The target was a PhnB-like domain-containing protein from the Terrabacteria group, possibly a single domain of the full protein. Its binding site was a patch of β-sheet bordered by loops bearing aromatic side chains.

Target sequence: MSKYPQFTMSFSIGPTNKDRIDAFEIYHKAFKAKKLSESTPSNSDDIHIMMNIYGLDILIGPGKVTGTGFEGALSCEIRFDEEDDFHQAYDGISKDAQSHSIEGPYPWATLLGLVVDKFGIGWALYYNE

Starting minibinder, 64 residues: LRKEVLEARPEDVDEDDEDAVKEFLKALLEVFKSPDAIIFFLRRQGFSMKFIRKIRDLIREASQ

Predicted structure:
């Protein structure tokens, strides 16, 4: 039973349903994303996938707009307590990515994984020992 | 060099001085391993989106 109000984010991924399914599989491998639902509206064949990544619900929905990486006001950040989880996430999201690097060390991060993923979403992955 | 880059602020670079901008870009490229790391860093340090787009465009021109 879900309770509202409930904060979520929406990723516009497309143009095809294969793109949306592939996106979920990448996030599942990288972040252990859980599929909460998959549905289509009555007047469209475009699927909508609700997923959960580390406690945040995110809608994978239709769209023709690719993401802006780090050039916009928003990006996704994940902080890891375990180095192995950092590497699993980085390796998973880097597959077919538009760009990726592990940066650091910096005063604010032992490892900083910066990825613009296949769909143009910018991820900043942090590990501090 | 690395410390100066990691501490750079918008007031340290005259964005209208093309030679200064290009020298700053050269320094950024020595520190960061990808163009998107440069963009992320500049946003984090408070550089304007206009300046960040200029840097992105310079990087893209150099890679043609």
């Amino acid at each position: 039973m879900s309770k509202y109000p409930q904060f979520t984010m929406s990723f516009s991924i497309g143009p095809t349903n294969k793109d949306r399914i592939d996106a979920f599989e990448i996030y599942h491998k990288a972040f252990k994303a859980k599929k909460l639902s998959e549905s289509t509206p009555s007047n469209s064949d475009d699927i909508h996938i609700m997923m959960n990544i580390y406690g945040l619900d995110i809608l994978i929905g239709p769209g023709k707009v690719t993401g802006t990486g780090f050039e916009g006001a928003l990006s996704c950040e994940i902080r890891f307590d375990e180095e192995d989880d950092f590497h699993q996430a980085y390796d998973g999201i880097s597959k077919d990515a538009q760009s990726h690097s592990i940066e650091g060390p910096y005063p604010w991060a032992t490892l900083l994984g910066l990825v613009v993923d296949k769909f143009g979403i910018g991820w900043a992955l942090y590990y501090n020992e | 060099l690395r410390k100066e880059v990691l501490e750079a602020r918008p007031e340290d670079v005259d964005e209208d001085d093309e030679d200064a901008v290009k020298e700053f870009l050269k320094a950024l490229l020595e520190v960061f391993k990808s163009p998107d790391a440069i963009i992320f860093f500049l946003r984090r340090q408070g550089f304007s989106m206009k300046f960040i787009r200029k840097i992105r465009d310079l990087i893209r021109e150099a890679s043609q």

The binder's third helix lay across the site, with Phe40 against the target's Phe70, Leu112, Leu114 and Ala124. The preceding binder loop met the target strand around Glu103, while the first and fourth helices reached the flanking target loops.

All structures and binding effects described here were computed rather than measured. Each variant carried substitutions in the best binder so far, called the reference, and replaced it only if predicted to be better.

## Variant 1: positions 36 and 56

Changing aspartate 36 to proline and arginine 56 to alanine gave a loss in predicted affinity. Asp36 had hydrogen-bonded to target Ser99, and Arg56, in the fourth helix, had formed a salt bridge with target Glu71. Neither new side chain could supply those interactions, but the variant could not be placed reliably, so the cause remained uncertain.

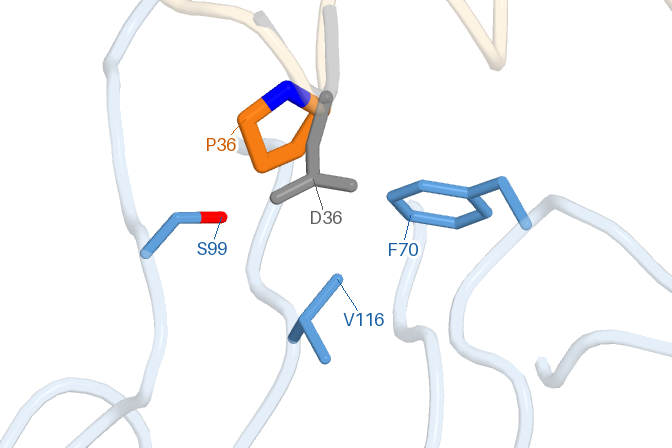
Aspartate 36 to proline, laid onto the reference pose, with the old side chain gray, the new one orange, and target Phe70, Ser99 and Val116 blue. Here and below, any dashes link polar atoms that lie close in one sampled model; some don't hold up in repeat predictions, and the text doesn't count them.

## Variant 2: positions 33 and 37

With lysine 33 changed to arginine and alanine 37 to tyrosine, the modelled interface became weaker. Both original residues had rested against target Glu103. No dependable pose emerged, though a tyrosine ring may have been too bulky for the space alanine occupied.

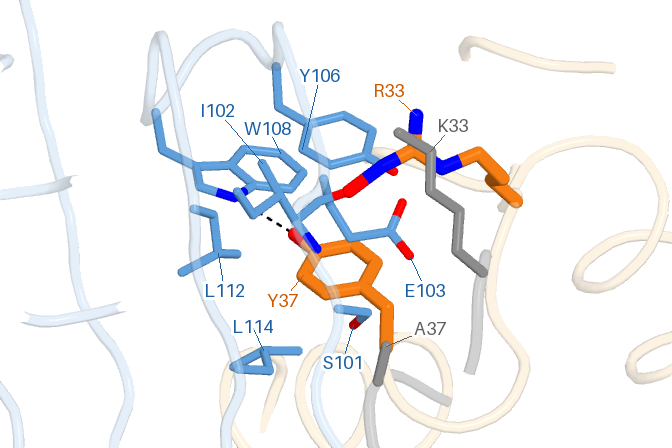
Alanine 37 to tyrosine and lysine 33 to arginine, near target Ile102, Glu103 and Tyr106.

## Variant 3: positions 43 and 44

For arginine 43 to tryptophan with arginine 44 to asparagine, the computed verdict was an impaired binder. Arg43 had hydrogen-bonded to the target's Ser75 and the backbone of its Phe70 and Gly72, while Arg44 had leaned on target Trp108. The new arrangement was unresolved, but tryptophan probably could not reproduce arginine's spread of hydrogen-bond donors.

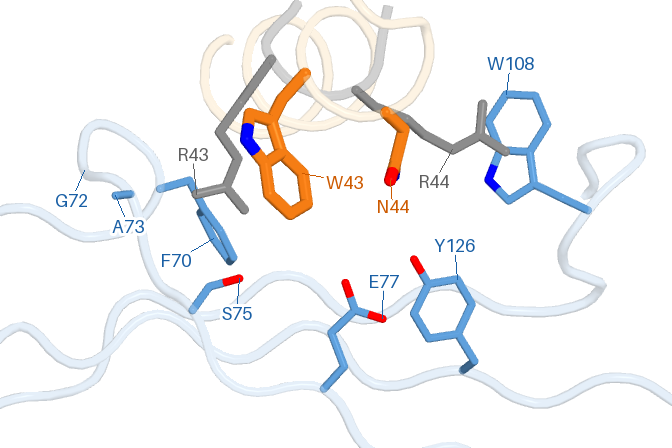
Arginine 43 to tryptophan and arginine 44 to asparagine, near target Phe70, Ser75 and Trp108.

## Variant 4: positions 40 and 43

When phenylalanine 40 to isoleucine and arginine 43 to glutamate were introduced, predicted binding declined. The pair removed the ring on the target's hydrophobic patch and put an acid where Arg43 had bonded to target backbone carbonyls. Either could have hurt, and no trustworthy pose distinguished them.

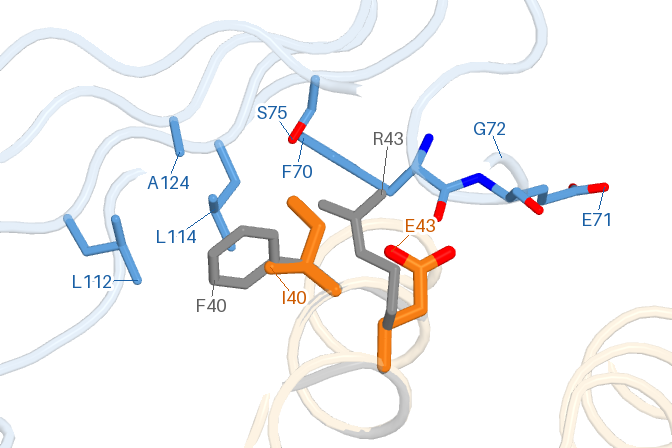
Phenylalanine 40 to isoleucine and arginine 43 to glutamate, laid onto the reference pose beside target Phe70, Gly72 and Leu114.

## Variant 5: positions 37 and 44

With alanine 37 to asparagine and arginine 44 to tryptophan, the variant was expected to bind about as tightly as the reference. Asn37 gained hydrogen bonds to target Glu103 and Tyr106, but Trp44 lost the contact with target Trp108 and only grazed target Glu77. Gains and losses may have cancelled, and the starting design remained the reference.

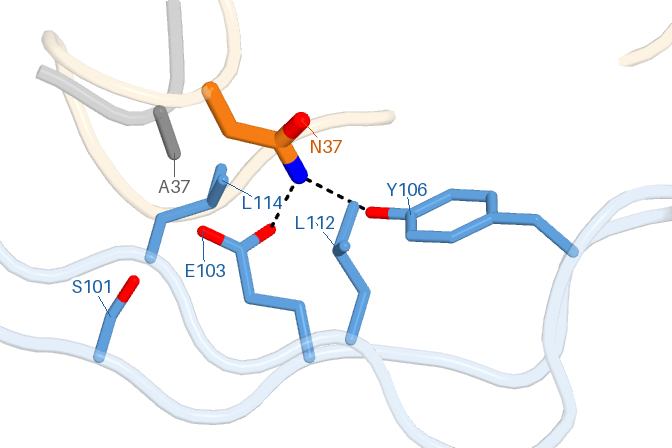
Alanine 37 to asparagine, near target Glu103, Tyr106 and Leu114.

## Variant 6: positions 2 and 43

Taken together, arginine 2 to asparagine and arginine 43 to tyrosine were predicted to loosen binding. Arg2, in the first helix, had hydrogen-bonded to the backbone of target Pro105. Both substitutions thus replaced long donors that reached target backbone, a plausible cost, although the variant's placement was uncertain.

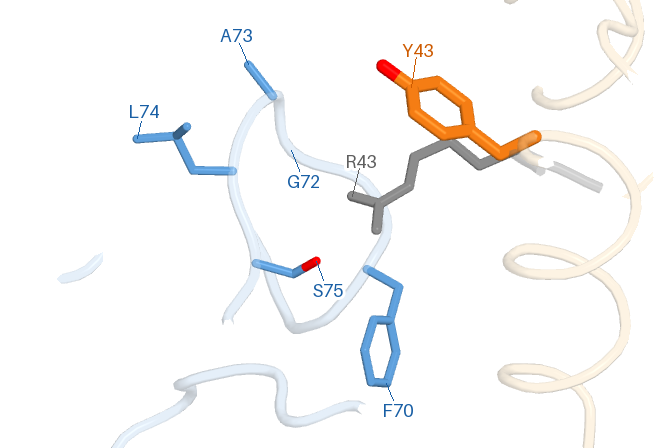
Arginine 43 to tyrosine, near target Phe70, Gly72 and Ser75.

## Variant 7: positions 6 and 35

Changing leucine 6 to phenylalanine and proline 35 to alanine gave a gain in predicted affinity, and both were kept. Leu6 had touched target Tyr106 and Trp108, and the larger Phe6 also reached target Pro107, suiting an aromatic-rich loop. Position 35 made no lasting target contact either way, though alanine may have altered the start of the third helix.

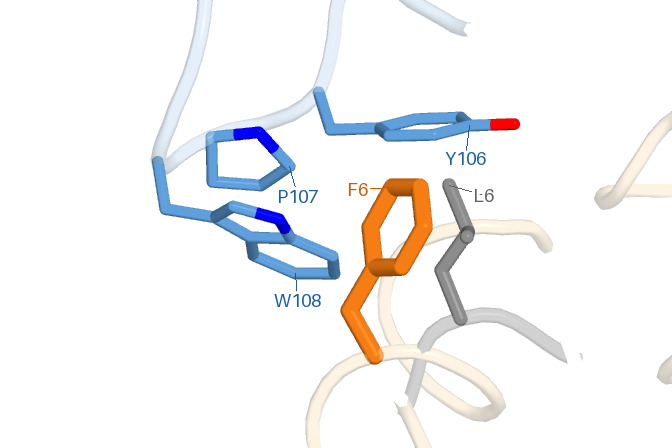
Leucine 6 to phenylalanine, beside target Tyr106, Pro107 and Trp108.

## Variant 8: positions 29 and 44

With leucine 29 changed to arginine and arginine 44 to glycine, the modelled interface became stronger, making this the new reference. Arg44 had by then hydrogen-bonded to target Tyr126 but sat close to the positive charge of target Arg79. Gly44 made no stable contact and may have relieved that repulsion. Position 29, in the second helix, stayed off the interface, though an indirect contribution remained possible.

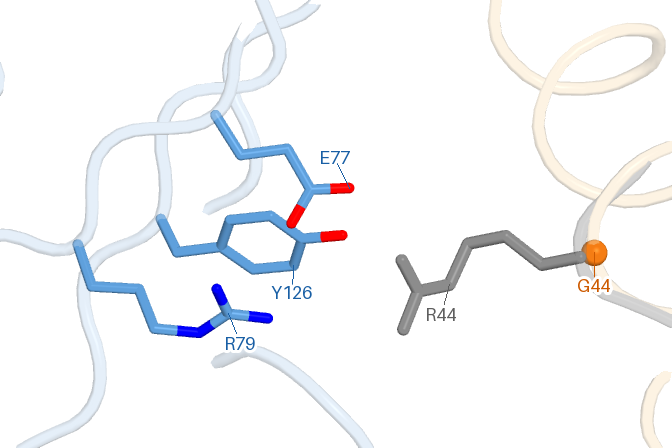
Arginine 44 to glycine, near target Glu77, Arg79 and Tyr126.

## Variant 9: positions 2, 32, 36 and 56

For arginine 2 to tryptophan, phenylalanine 32 to tyrosine, aspartate 36 to threonine and arginine 56 to lysine, the predicted verdict was a poorer binder. Trp2 lost the bond to target Pro105, and Tyr32, in the loop, kept target Tyr106 but lost target Trp108. Thr36 and Lys56 preserved their predecessors' contacts, making the first two substitutions likelier causes.

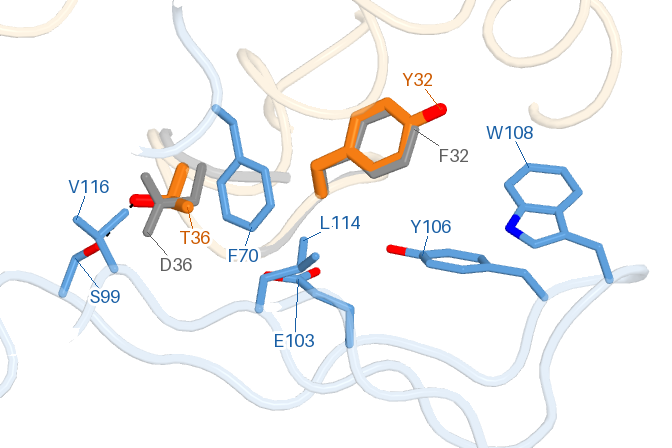
Aspartate 36 to threonine and phenylalanine 32 to tyrosine, near target Phe70, Ser99, Tyr106 and Trp108.

## Variant 10: positions 32 and 33

When phenylalanine 32 to asparagine and lysine 33 to asparagine entered the reference, computed binding declined. Asn32 traded packing against target Tyr106 and Trp108 for a hydrogen bond to that tyrosine. Asn33 kept its hold on target Glu103 and added a bond to the backbone of target Ile102. The polar gains apparently did not repay the lost aromatic packing.

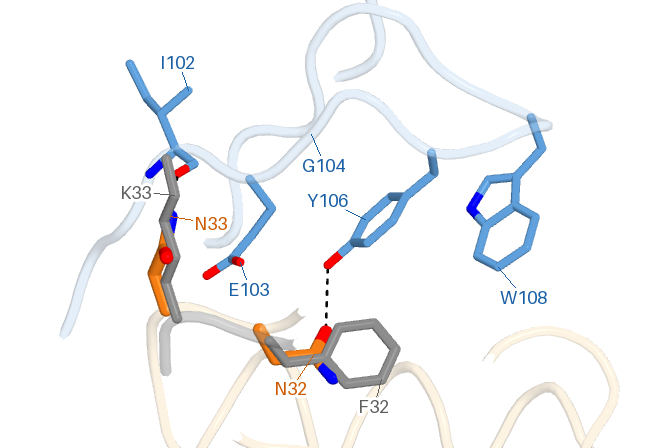
Lysine 33 and phenylalanine 32 each changed to asparagine, near target Glu103, Tyr106 and Trp108.

## Variant 11: positions 6, 9, 26 and 44

A variant with phenylalanine 6 to leucine, arginine 9 to lysine, lysine 26 to arginine and glycine 44 to arginine was expected to bind far more weakly. Leu6 lost target Pro107, Arg44 settled against target Trp108, and positions 9 and 26 stayed off the interface. Elsewhere, binder Phe32 lost target Trp108 and binder Ser34 lost a bond to target Glu103. The returning arginine may have disturbed the fit, but its effect was not isolated.

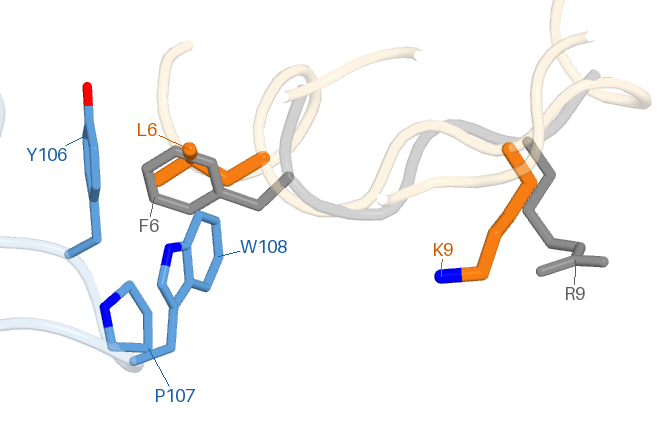
Phenylalanine 6 to leucine and arginine 9 to lysine, with target Tyr106, Pro107 and Trp108.

## Variant 12: position 36

Taken alone, aspartate 36 to serine was predicted to bind less tightly than the reference. Serine kept aspartate's contacts with target Phe70 and Ser99. The cost may have arisen in the adjoining binder loop, where Ser34 lost its bonds to target Glu103 and Phe32 left target Trp108, although Lys33 gained a bond to target Ile102.

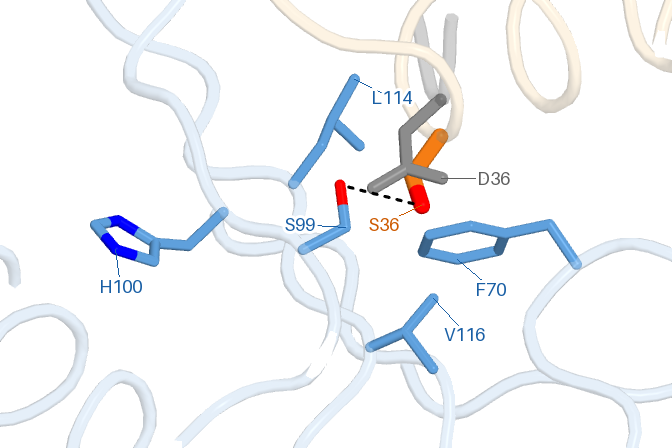
Aspartate 36 to serine, near target Phe70, Ser99 and Val116.

## Variant 13: positions 2, 6, 9 and 36

Changing arginine 2 to glutamate, phenylalanine 6 to leucine, arginine 9 to lysine and aspartate 36 to serine gave a gain in predicted affinity, and all were carried forward. Ser36 added hydrogen bonds to the backbone of target Ser99 and Val116, and the binder backbone at positions 35 and 36 also bonded to that serine. Meanwhile, binder positions 2, 6 and 32 lost contacts with the target loop around Tyr106, and Lys9 made no steady contact.

Since serine alone had scored worse, its benefit, if any, depended on context. The accompanying substitutions perhaps let the third helix settle closer to the target sheet.

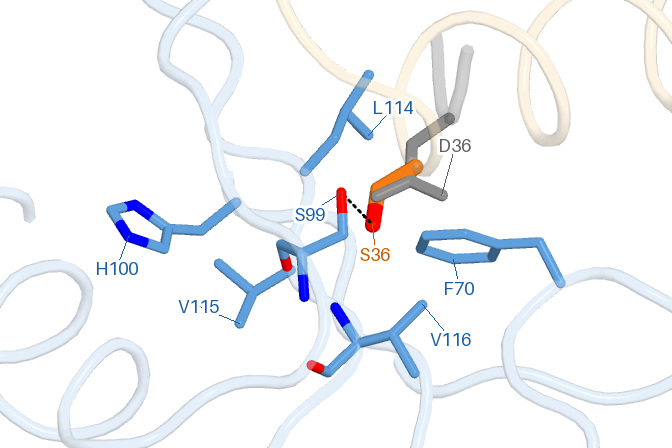
Aspartate 36 to serine, with target Phe70, Ser99, His100 and Val116.

## Variant 14: position 40

With phenylalanine 40 changed to isoleucine, the modelled interface became far weaker. Phe40 had nestled among target Phe70, Leu114 and Ala124, and without it no reliable pose was found. This single substitution suggested that hydrophobicity was insufficient and that the ring's reach and flat shape mattered.

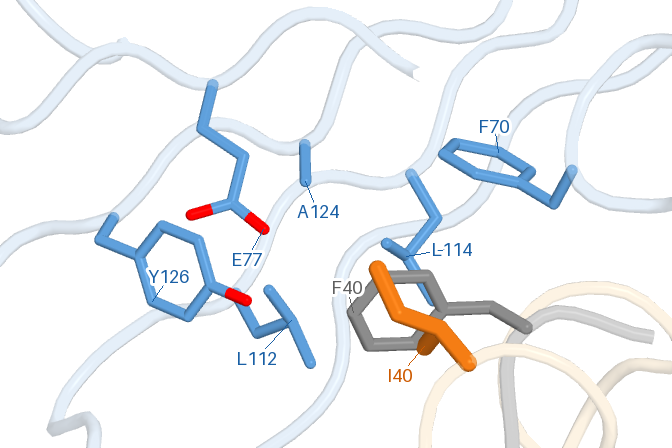
Phenylalanine 40 to isoleucine, among target Phe70, Leu114 and Ala124.

## Variant 15: positions 33 and 36

For lysine 33 to leucine with serine 36 to phenylalanine, the computed verdict was a severely impaired binder. Lys33 had engaged target Ile102 and Glu103, and Ser36 had fitted closely against target Ser99. The new geometry was uncertain, but phenylalanine lacked serine's hydroxyl and probably crowded the site.

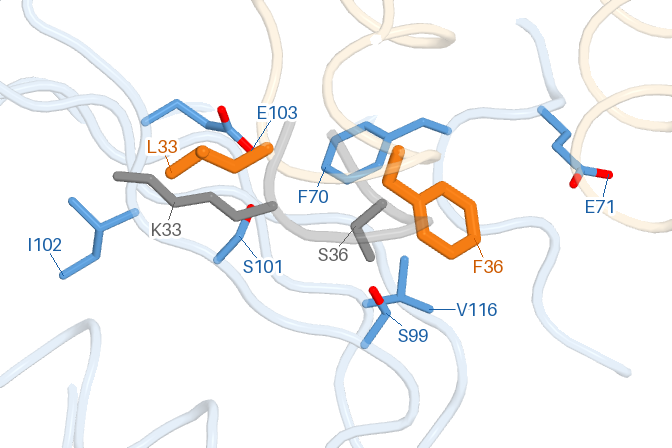
Serine 36 to phenylalanine and lysine 33 to leucine, near target Ser99, Glu103 and Val116.

## Variant 16: positions 34, 35, 40 and 49

When serine 34 to asparagine, alanine 35 to proline, phenylalanine 40 to lysine and methionine 49 to phenylalanine were introduced, predicted binding fell sharply. Ser34 had bonded to target Ser101, and Met49 had touched target Glu71. Without a credible pose, likely causes included lysine's charge on the hydrophobic patch and proline's lack of a backbone NH to offer target Ser99.

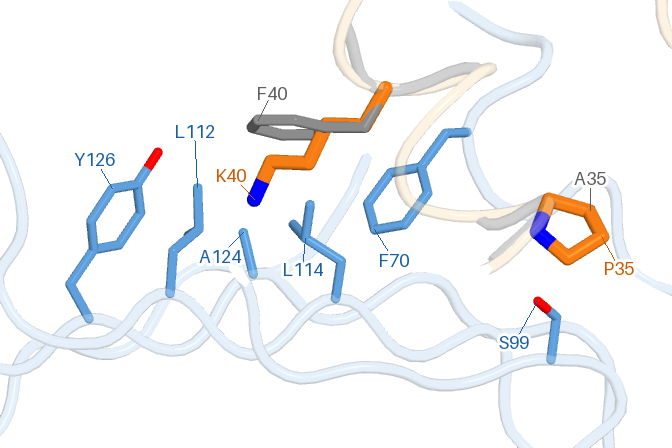
Phenylalanine 40 to lysine and alanine 35 to proline, laid onto the reference pose beside target Phe70, Ser99 and Leu114.

## Variant 17: positions 31 and 40

With valine 31 to tyrosine and phenylalanine 40 to threonine, the variant was expected to bind much more weakly. Val31, in the second helix, had only brushed target Glu103. The complex was poorly defined, but small, polar threonine probably left the target's hydrophobic patch uncovered.

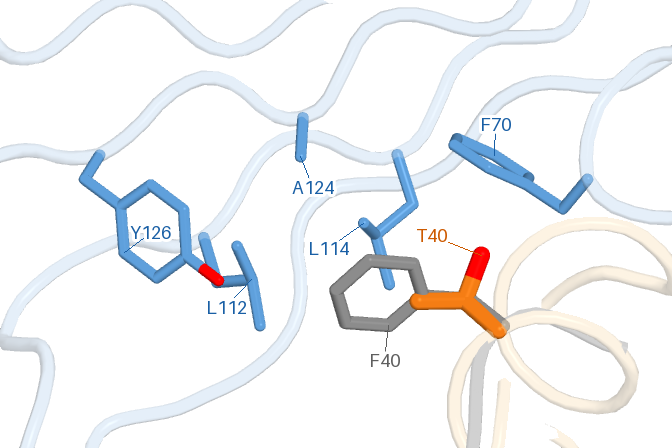
Phenylalanine 40 to threonine, laid onto the reference pose among target Phe70, Leu114 and Ala124.

## Variant 18: positions 6, 36, 40 and 60

Taken together, leucine 6 to phenylalanine, serine 36 to phenylalanine, phenylalanine 40 to tyrosine and arginine 60 to valine were predicted to weaken binding greatly. Leu6 had rested on target Tyr106, and Arg60 had skimmed target Glu71. No convincing pose resulted. Bulk at position 36 or a buried hydroxyl at position 40 could each have been responsible.

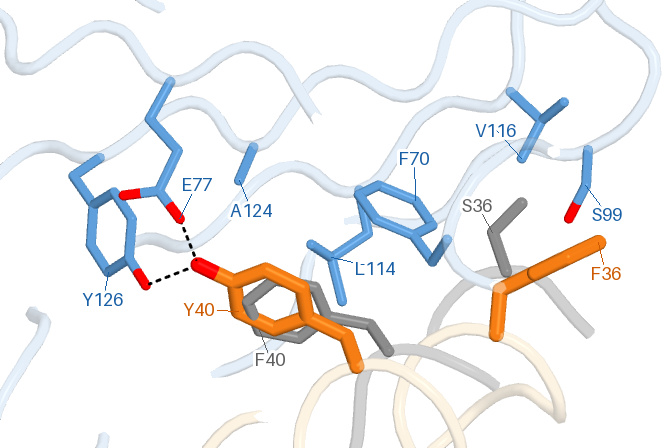
Phenylalanine 40 to tyrosine and serine 36 to phenylalanine, near target Phe70, Ser99 and Leu114.

## Variant 19: position 28

Changing leucine 28 to glutamine gave a gain in predicted affinity, and the substitution was kept. Neither side chain at this second-helix position made lasting contact with the target, but binder Phe41 gained packing against target Tyr106, Trp108 and Leu112. The effect appeared indirect, perhaps a shift between helices, and the contacts did not reveal how it arose.

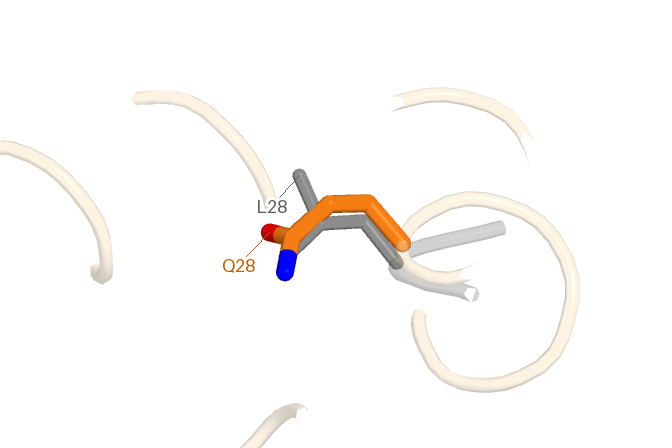
Leucine 28 to glutamine, with no target residue near enough to be drawn.

## The resulting design

Variant 19 was the best overall, with far better predicted binding than the start. It differed from the starting binder at Glu2, Lys9, Gln28, Arg29, Ala35, Ser36 and Gly44.

Final sequence: LEKEVLEAKPEDVDEDDEDAVKEFLKAQREVFKSASAIIFFLRGQGFSMKFIRKIRDLIREASQ

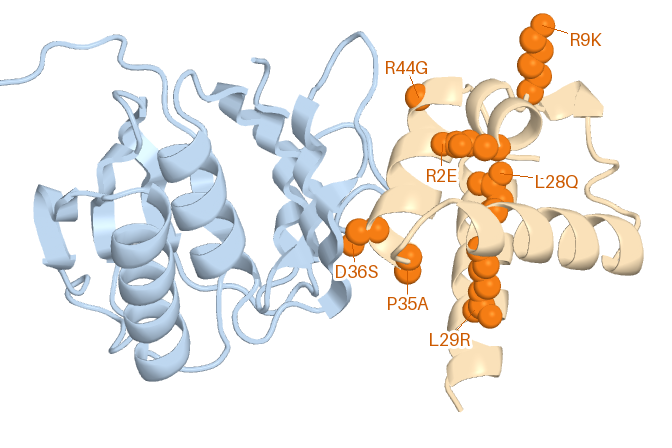
The final complex, with the target pale blue, the binder pale orange and side chains that differ from the start as orange spheres.

The predictions favored an aromatic center on the binder's third helix, with Phe40 against target Phe70, Leu114 and Ala124, and Phe41 reaching target Tyr106 and Trp108. Hydrogen bonds flanked it. On one side, binder Lys33, Ser34, Ala35 and a small, polar Ser36 followed the target strand from Ser99 to Glu103, although serine at 36 was favored only alongside other substitutions. On the other, binder Arg43 held target Gly72 and Ser75, while binder Ile39, Met49 and the positively charged Arg56 surrounded target Glu71.

The predictions disfavored every variant that replaced Phe40 or Arg43, or put a ring at position 36 or 37, though of these only isoleucine 40 was tested alone. They also leaned toward glycine over arginine at binder position 44, where a positive charge could approach target Arg79.